# A nanobody against a helical patch of a DUF7674 protein

The surface covered by this nanobody was a largely helical stretch near the C-terminus of a DUF7674 domain-containing protein from Filimonas, where greasy side chains lay among polar and positively charged ones. All structures and binding effects were predictions from computer-built interfaces, not measurements.

Target sequence: MNQYEVPALIAERIPELRDEIIEQPQPCNVNNAVHILANYTQKMCNAHDLLSIQKCMKLADRIYTRGNAAVQNAVVNVFVYSFSAFRLTCNKVEWRLLQAKMPINLYSAYVQQVLKSGI

Starting nanobody: QVQLVETGGGLVQPGGSLRLSCTASGFTFSSRYMTWYRQAPGKQRELVAVIPPEDGFTNYTDSVRGRFTISRDNTKNMVYLQMNSLKPEDTAVYYCNVLGSSSWGQGTQVTVSS

Predicted structure:
């Protein structure tokens, strides 16, 4: 999956984001598309909608595991980088439940980011 | 310098079990996340399991969840992978590592074949 396929995949899997993706300057770059997904995930955190957050994490994982280097960098630098904000808006019980089902590649990327920033 | 020695691989029938062991040195083992990876012939090395240094959640790739268990012994600087209900698709060279390291051991071969 290349960087040009990511916007369409997000719009297909989360139809309520279709209009926001279509309104981007064309062609929609992969960083902007992943930002839209991250912002949507933040809205679901604010709403305490754990099922929707899990759906967003599974979609981000699918994009990462099937993506080329440019796509993988977008997921790590934009979506996984947003996990600190997601954690702050979830309570401790919610965040533990999300971590228990978090896709392993996103989990490991997040842990590495936290360890680097802990200095 | 990080040094890792994997042992416990072998030939096993489908449905069988193996326990892999890893001895780690060259870093403060008790404070680090430990991992298992595997590399099947012609494939990229993939992350299989992660264990935190203290209380917390272990995590697994979906294809092994419920069948594999990662564990550690901080007094012996060892990490383990208990592999149950083995399938032919689990055939790979298995590597342990500290999370974030690019230094690799020789790995241990696991072959699941009838």
């Amino acid at each position: 999956m290349n960087q040009y396929e990511v916007p369409a995949l997000i719009a297909e899997r989360i139809p309520e984001l279709r209009d926001e993706i279509i309104e981007q300057p064309q062609p929609c770059n992969v960083n902007n598309a992943v930002h839209i997904l991250a912002n949507y995930t933040q809205k679901m955190c604010n709403a305490h909608d754990l099922l929707s957050i899990q759906k967003c994490m599974k979609l981000a994982d699918r994009i990462y595991t099937r993506g080329n280097a440019a796509v993988q960098n977008a997921v790590v630098n934009v979506f996984v980088y947003s996990f600190s904000a997601f954690r702050l808006t979830c309570n401790k019980v919610e965040w533990r439940l999300l971590q228990a089902k978090m896709p392993i590649n996103l989990y490991s990327a997040y842990v590495q980011q936290v360890l680097k920033s802990g200095i | 310098q990080v040094q890792l020695v994997e042992t416990g691989g072998g030939l096993v029938q489908p449905g069988g079990s193996l326990r892999l062991s890893c001895t780690a040195s060259g870093f403060t083992f008790s404070s680090r996340y430990m991992t298992w990876y595997r590399q099947a012939p012609g494939k990229q090395r993939e992350l299989v399991a992660v264990i935190p240094p203290e209380d917390g959640f272990t995590n697994y790739t979906d294809s092994v969840r419920g069948r594999f268990t990662i564990s550690r012994d901080n007094t012996k600087n060892m990490v383990y992978l208990q592999m149950n209900s083995l399938k032919p698709e689990d055939t790979a060279v298995y590597y342990c590592n500290v999370l974030g390291s690019s230094s690799w051991g020789q790995g241990t071969q696991v072959t699941v074949s009838s």

Numbering ran sequentially along each chain, without an antibody scheme. The binder's CDR2 and framework Leu47 covered the target from Arg96 to Tyr107, while its CDR1 and CDR3 met Val111, Gln112 and Leu115. Each trial made swaps in the template, the best binder so far, and was compared with it.

## CDR2 and the flanking loops

Trial 1, Y33I with F57Y, left computed binding about level. The binder's Ile33 kept the target's Val111 and Leu115 and added Gln112, while Tyr57 held on to Gln99 and Tyr107 but left Arg96 and Ala100. Gains and losses may have cancelled, and the template stayed.

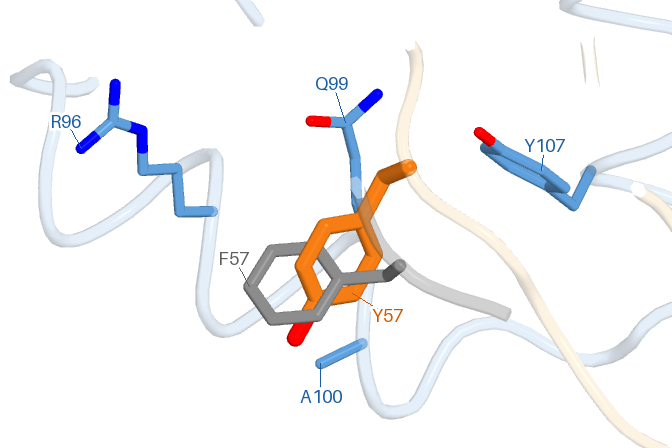
F57Y by the target's Arg96, Gln99, Ala100 and Tyr107, with the old side chain gray, the new one orange and target residues blue. The close-ups each come from a single predicted structure, whose polar contacts are dashed; the discussion ignores those that don't recur across predictions.

Trial 2 combined F57D, L99W and G100S, and was predicted to bind far worse. No reliable pose emerged. Aspartate could not replace the binder's Phe57 as a broad packing surface, and tryptophan may have crowded the target's Val111 and Gln112.

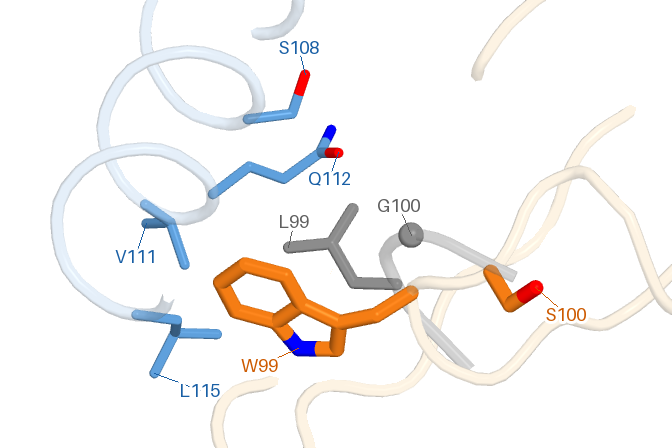
L99W and G100S laid onto the template's pose, by the target's Val111, Gln112 and Leu115.

With Y33W, N59D and L99F in trial 3, computed binding fell steeply. The model could not place this binder. Its Asn59 had hydrogen-bonded to the target's Met102 backbone, and aspartate lacks the amide's donor group; the larger rings were also suspects.

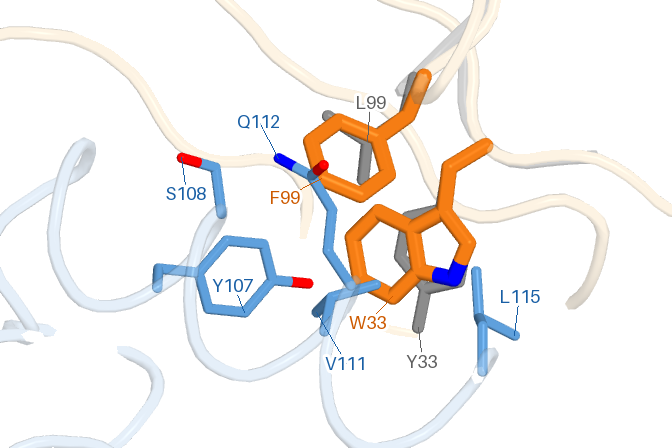
L99F and Y33W laid onto the template's pose, near the target's Val111, Gln112 and Leu115.

Trial 4, F57I, N59G and L99K, was far less likely to bind, by the model. The pose was uncertain. Glycine removed the side chain facing the target's Met102, and lysine brought charge to a packing site beside its Val111.

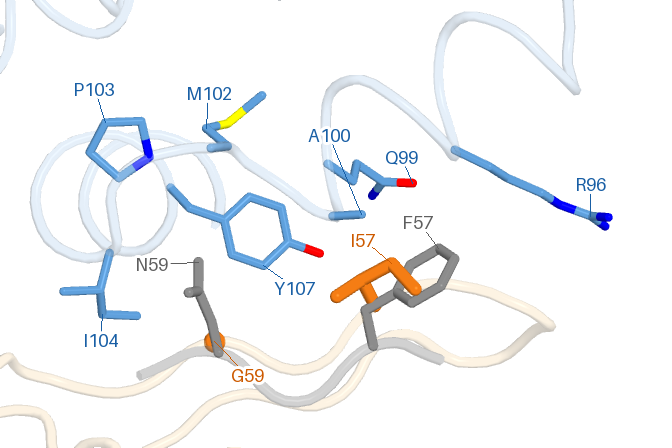
F57I and N59G by the target's Arg96, Gln99, Met102 and Tyr107.

V50I, N59D and G100F, in trial 5, were computed to be strongly unfavorable. No dependable complex formed. Losing the binder's Asn59 amide again was one possible cause, added bulk against the target's Ile104, Tyr107 or Gln112 another.

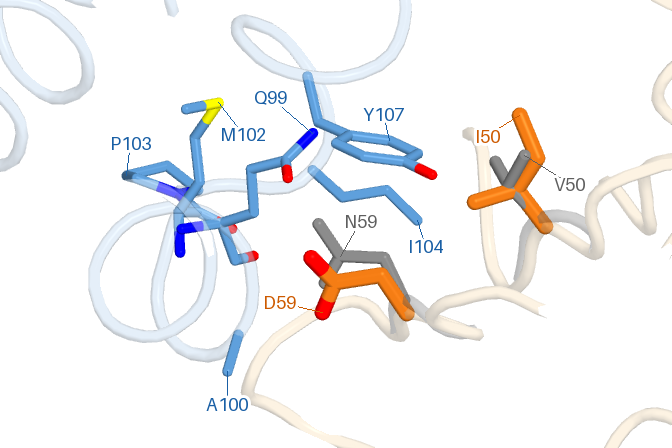
N59D and V50I laid onto the template's pose, by the target's Met102, Ile104 and Tyr107.

Trial 6 paired Y33W with F57Y and was predicted to bind worse. Its placement was unresolved. It differed from trial 1 only in having tryptophan instead of isoleucine at binder position 33, suggesting that the double ring fitted poorly by the target's Val111 and Leu115.

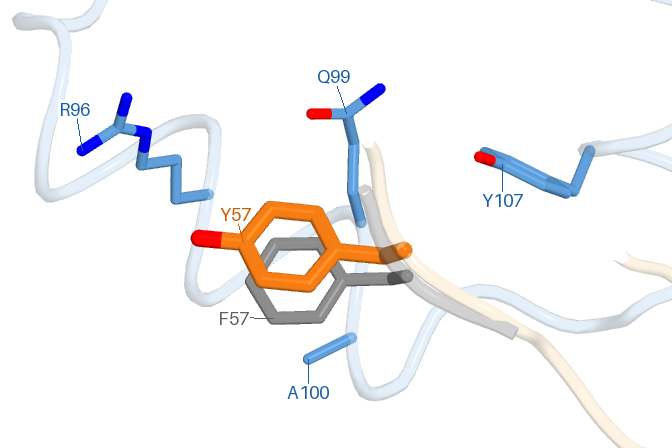
F57Y beside the target's Arg96, Gln99, Ala100 and Tyr107.

## The Val111, Gln112 and Leu115 face

In trial 7, Y33N and F57L sent computed binding sharply up. The binder's Asn33 gave up the target's Leu115 but hydrogen-bonded to Gln112 and the Val111 backbone, as a short amide can. Leu57 kept the old ring's packing on Arg96 and Gln99 and its backbone hydrogen bond to Tyr107.

The binder's Asn59 also gained a bond to the target's Gln99 backbone, and its Leu99 a backbone bond with Gln112. These polar links plausibly helped, though neither swap was tested alone. Both entered the template.

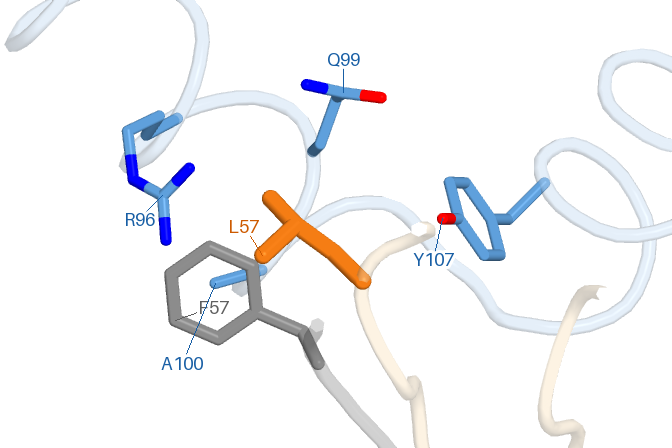
F57L by the target's Arg96, Gln99, Ala100 and Tyr107.

Trial 8 made R32K, P52A and G100L, and was predicted to bind much worse. No trustworthy pose was found. Of the replaced binder residues, only Pro52 had packed firmly, on the target's Tyr107, and the old contacts did not settle the cause.

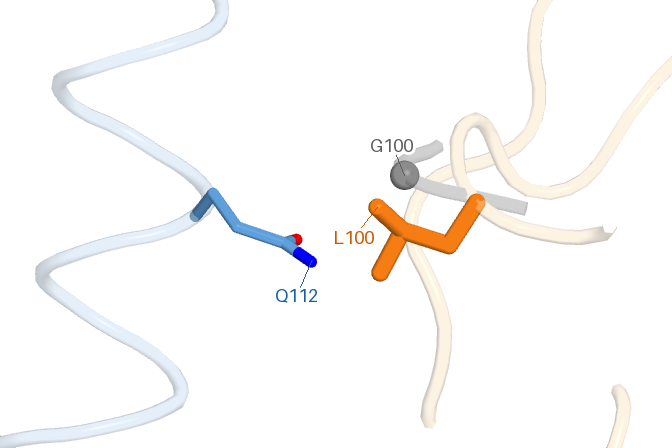
G100L laid onto the template's pose, near the target's Gln112.

Trial 9, N33F with G100L, was much less likely to bind, by the model. It had no settled placement. Phenylalanine could not make the hydrogen bonds of the binder's Asn33, and evidently nothing here made up for the change.

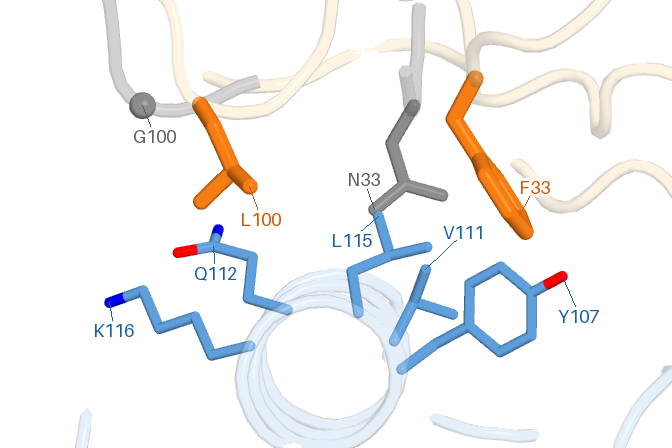
N33F and G100L by the target's Val111, Gln112 and Leu115.

Computed binding dropped heavily with R32P, N59G and L99W in trial 10. The complex was unresolved. Glycine forfeited side-chain bonding to the target's Gln99 and Met102, while proline may have bent CDR1 and tryptophan overfilled the space by Ser108.

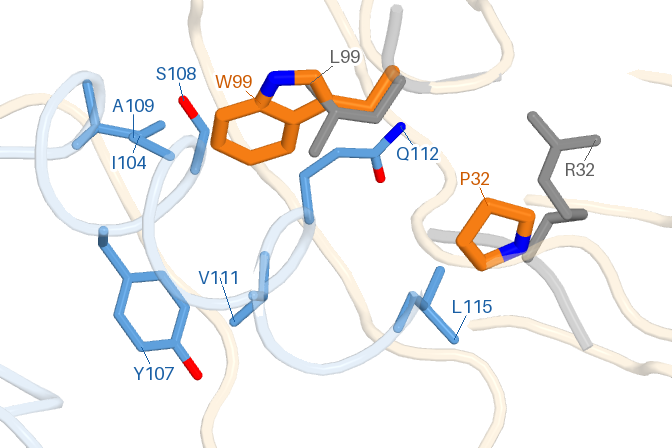
L99W and R32P laid onto the template's pose, near the target's Ser108, Gln112 and Leu115.

Trial 11 brought N33Y, V50W and P52Y, computed to be highly unfavorable. The model offered no credible pose. Large rings replaced compact side chains on the target's Ile104, Tyr107 and Val111, so crowding seemed likely.

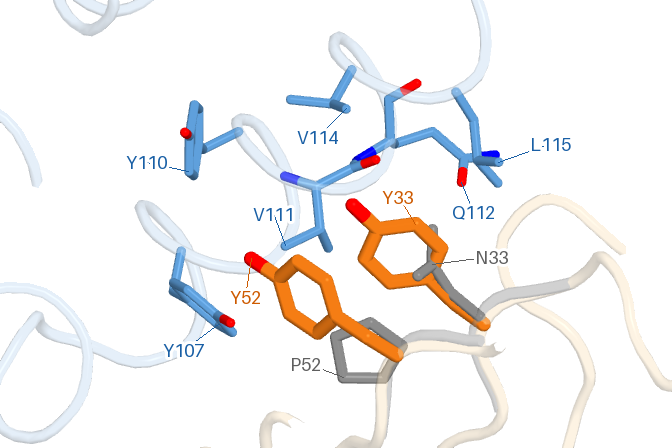
N33Y and P52Y laid onto the template's pose, by the target's Tyr107, Val111 and Leu115.

## Around Ile104, Tyr107 and Ser108

Trial 12, S31P, N33L and V50I, was predicted to bind worse. The binder's Leu33 packed on the target's Val111 and Leu115 without asparagine's hydrogen bonds, and Pro31 made no lasting contact. Ile50 reached the target's Ser108, while the binder's Leu99 lost that contact and its bond to Gln112. The extra packing apparently did not repay these losses.

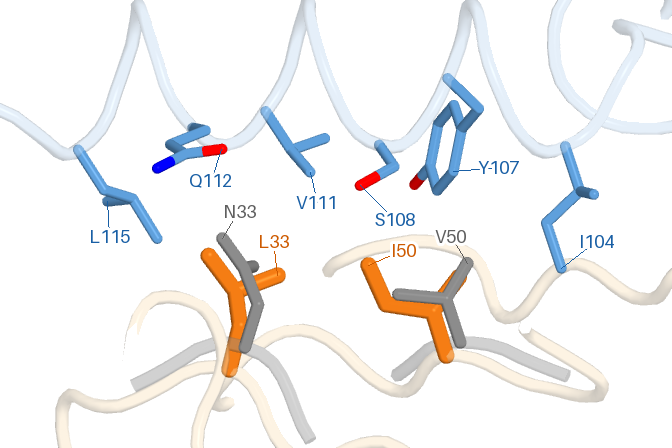
V50I and N33L by the target's Ile104, Tyr107, Ser108 and Val111.

N33Y, V50Y and L99S lowered computed binding greatly in trial 13. The pose was doubtful. Tyrosine may have been too large against the target's Ile104 and Tyr107, and serine too small to cover Ser108 and Gln112.

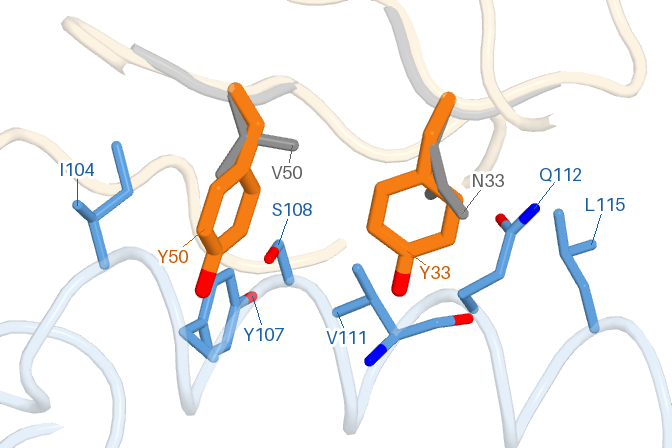
N33Y and V50Y laid onto the template's pose, by the target's Ile104, Tyr107 and Val111.

Trial 14, with S31D, L57Y and L99F, was far less likely to bind, by the model. No convincing complex appeared. Flat, rigid rings replaced both of the binder's interface leucines at 57 and 99, perhaps fitting the helical surface less closely.

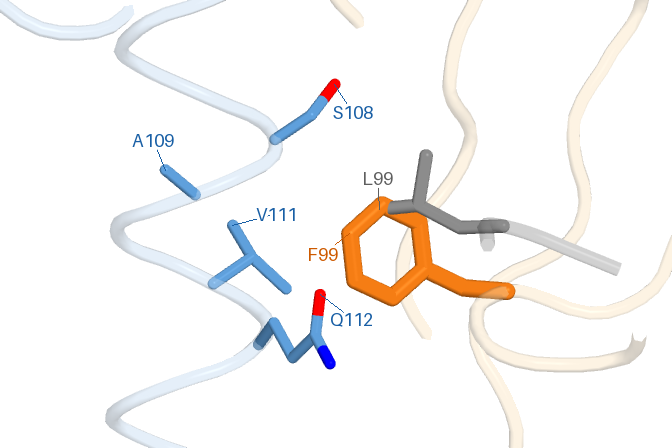
L99F near the target's Ser108, Val111 and Gln112.

Trial 15 joined N33F, L57F and N59I, and was predicted to bind far worse. It could not be placed reliably. Both of the binder's hydrogen-bonding interface asparagines became hydrophobic, probably leaving target backbone groups without partners.

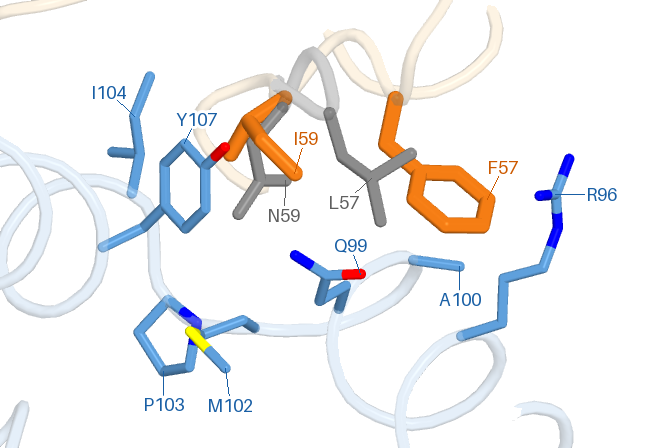
N59I and L57F by the target's Arg96, Gln99, Met102 and Tyr107.

## The loops over Tyr107 and Val111

S31N, P52I and N59Q, in trial 16, were computed to be very unfavorable. The pose remained uncertain. Glutamine kept the amide but may have overshot the target's Gln99 and Met102 backbone, and isoleucine added bulk against its Tyr107.

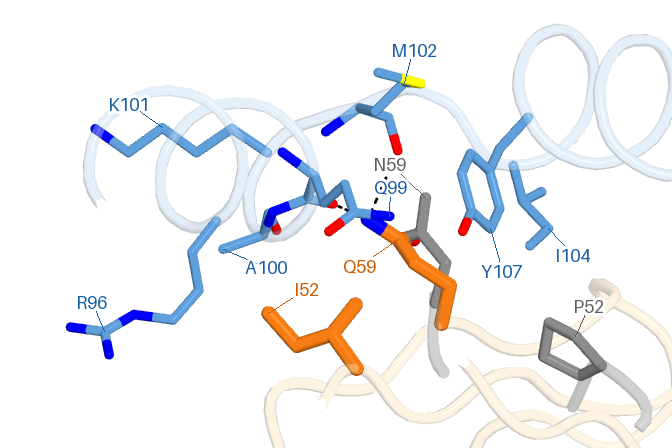
N59Q and P52I by the target's Gln99, Met102 and Tyr107.

In trial 17, P52F, L57D and L99M took computed binding a long way down. No stable placement was predicted. Aspartate near the target's Arg96 might seem complementary, but it sacrificed leucine's packing, and phenylalanine may have crowded Tyr107.

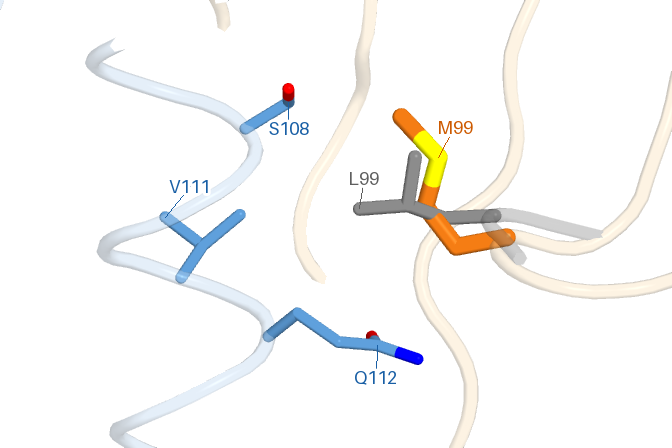
L99M laid onto the template's pose, by the target's Ser108, Val111 and Gln112.

Trial 18, S31G, N33D and L57I, was predicted to bind much worse. It lacked a dependable pose despite modest changes in size. Aspartate could not donate a hydrogen bond to the target's Val111 backbone, and isoleucine's earlier branch may have disturbed packing on Arg96 and Gln99.

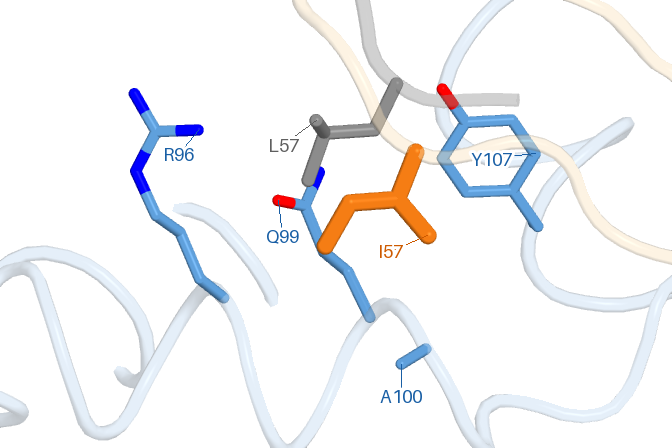
L57I by the target's Arg96, Gln99, Ala100 and Tyr107.

Trial 19 combined N33F, P52A and G100L, and was predicted to bind better. The binder's Phe33 traded hydrogen bonds for packing on the target's Val111 and Leu115, and Leu100 covered Gln112 and Leu115, where glycine had offered nothing steady. Ala52 only grazed Tyr107, and the binder's Leu57 and Leu99 lost their backbone bonds, but its Asp55 gained a salt bridge and other contacts with the target's Arg96.

Only P52A separated this design from trial 9, so alanine made the difference in that setting, perhaps by letting CDR2 shift toward Arg96. Trial 8 showed that it was no general remedy. All three swaps were kept.

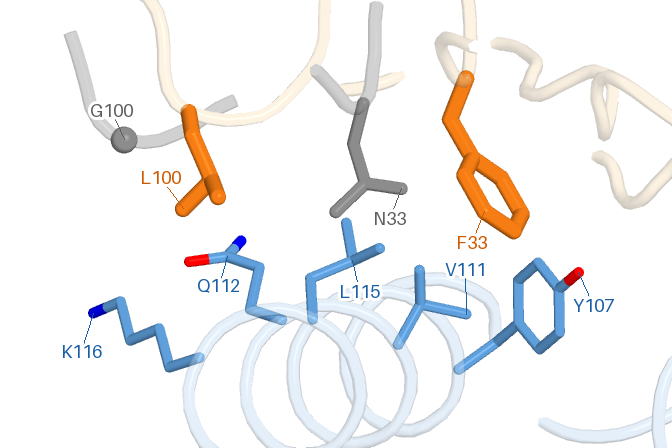
N33F and G100L by the target's Val111, Gln112 and Leu115.

## What the target wants

The best design came from trial 19 and differed from the start by Y33F, P52A, F57L and G100L. It was predicted to bind far better than the start, with a confidently modelled interface.

Final nanobody: QVQLVETGGGLVQPGGSLRLSCTASGFTFSSRFMTWYRQAPGKQRELVAVIAPEDGLTNYTDSVRGRFTISRDNTKNMVYLQMNSLKPEDTAVYYCNVLLSSSWGQGTQVTVSS

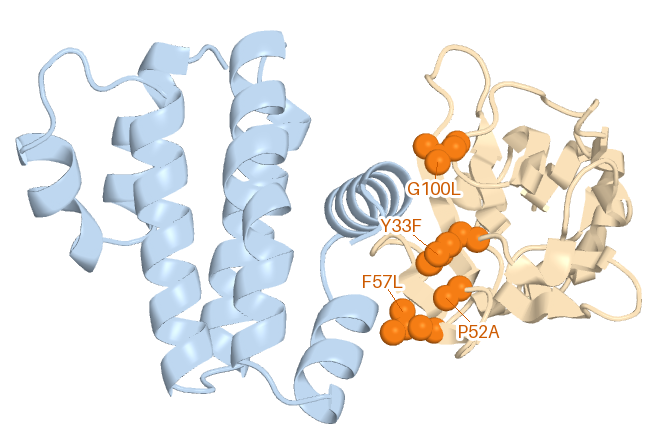
The final complex, target pale blue and binder pale orange, with side chains that differ from the start as orange spheres.

The predictions favored hydrophobic cover for the target's Val111, Gln112 and Leu115, supplied by the binder's Phe33, Leu99 and Leu100. Phe33 and Leu100 succeeded only alongside Ala52; with Pro52, the best design had a hydrogen-bonding asparagine at 33. Over the target's Ile104 and Tyr107, the favored designs kept the binder's aliphatic Leu47 and Val50.

At the other end, they favored the binder's Leu57 packing on the target's Arg96 and Gln99, with acidic Asp55 pairing with Arg96. The binder's Asn59 and framework Arg65 supplied hydrogen bonds to the target backbone from Gln99 to Met102.

The predictions argued against tryptophan at 33, large rings at 50 or 52, aspartate at 57, and replacing the binder's Asn59 or Leu99. Those swaps always came with others, so these warnings were stronger for the combinations than for any single residue.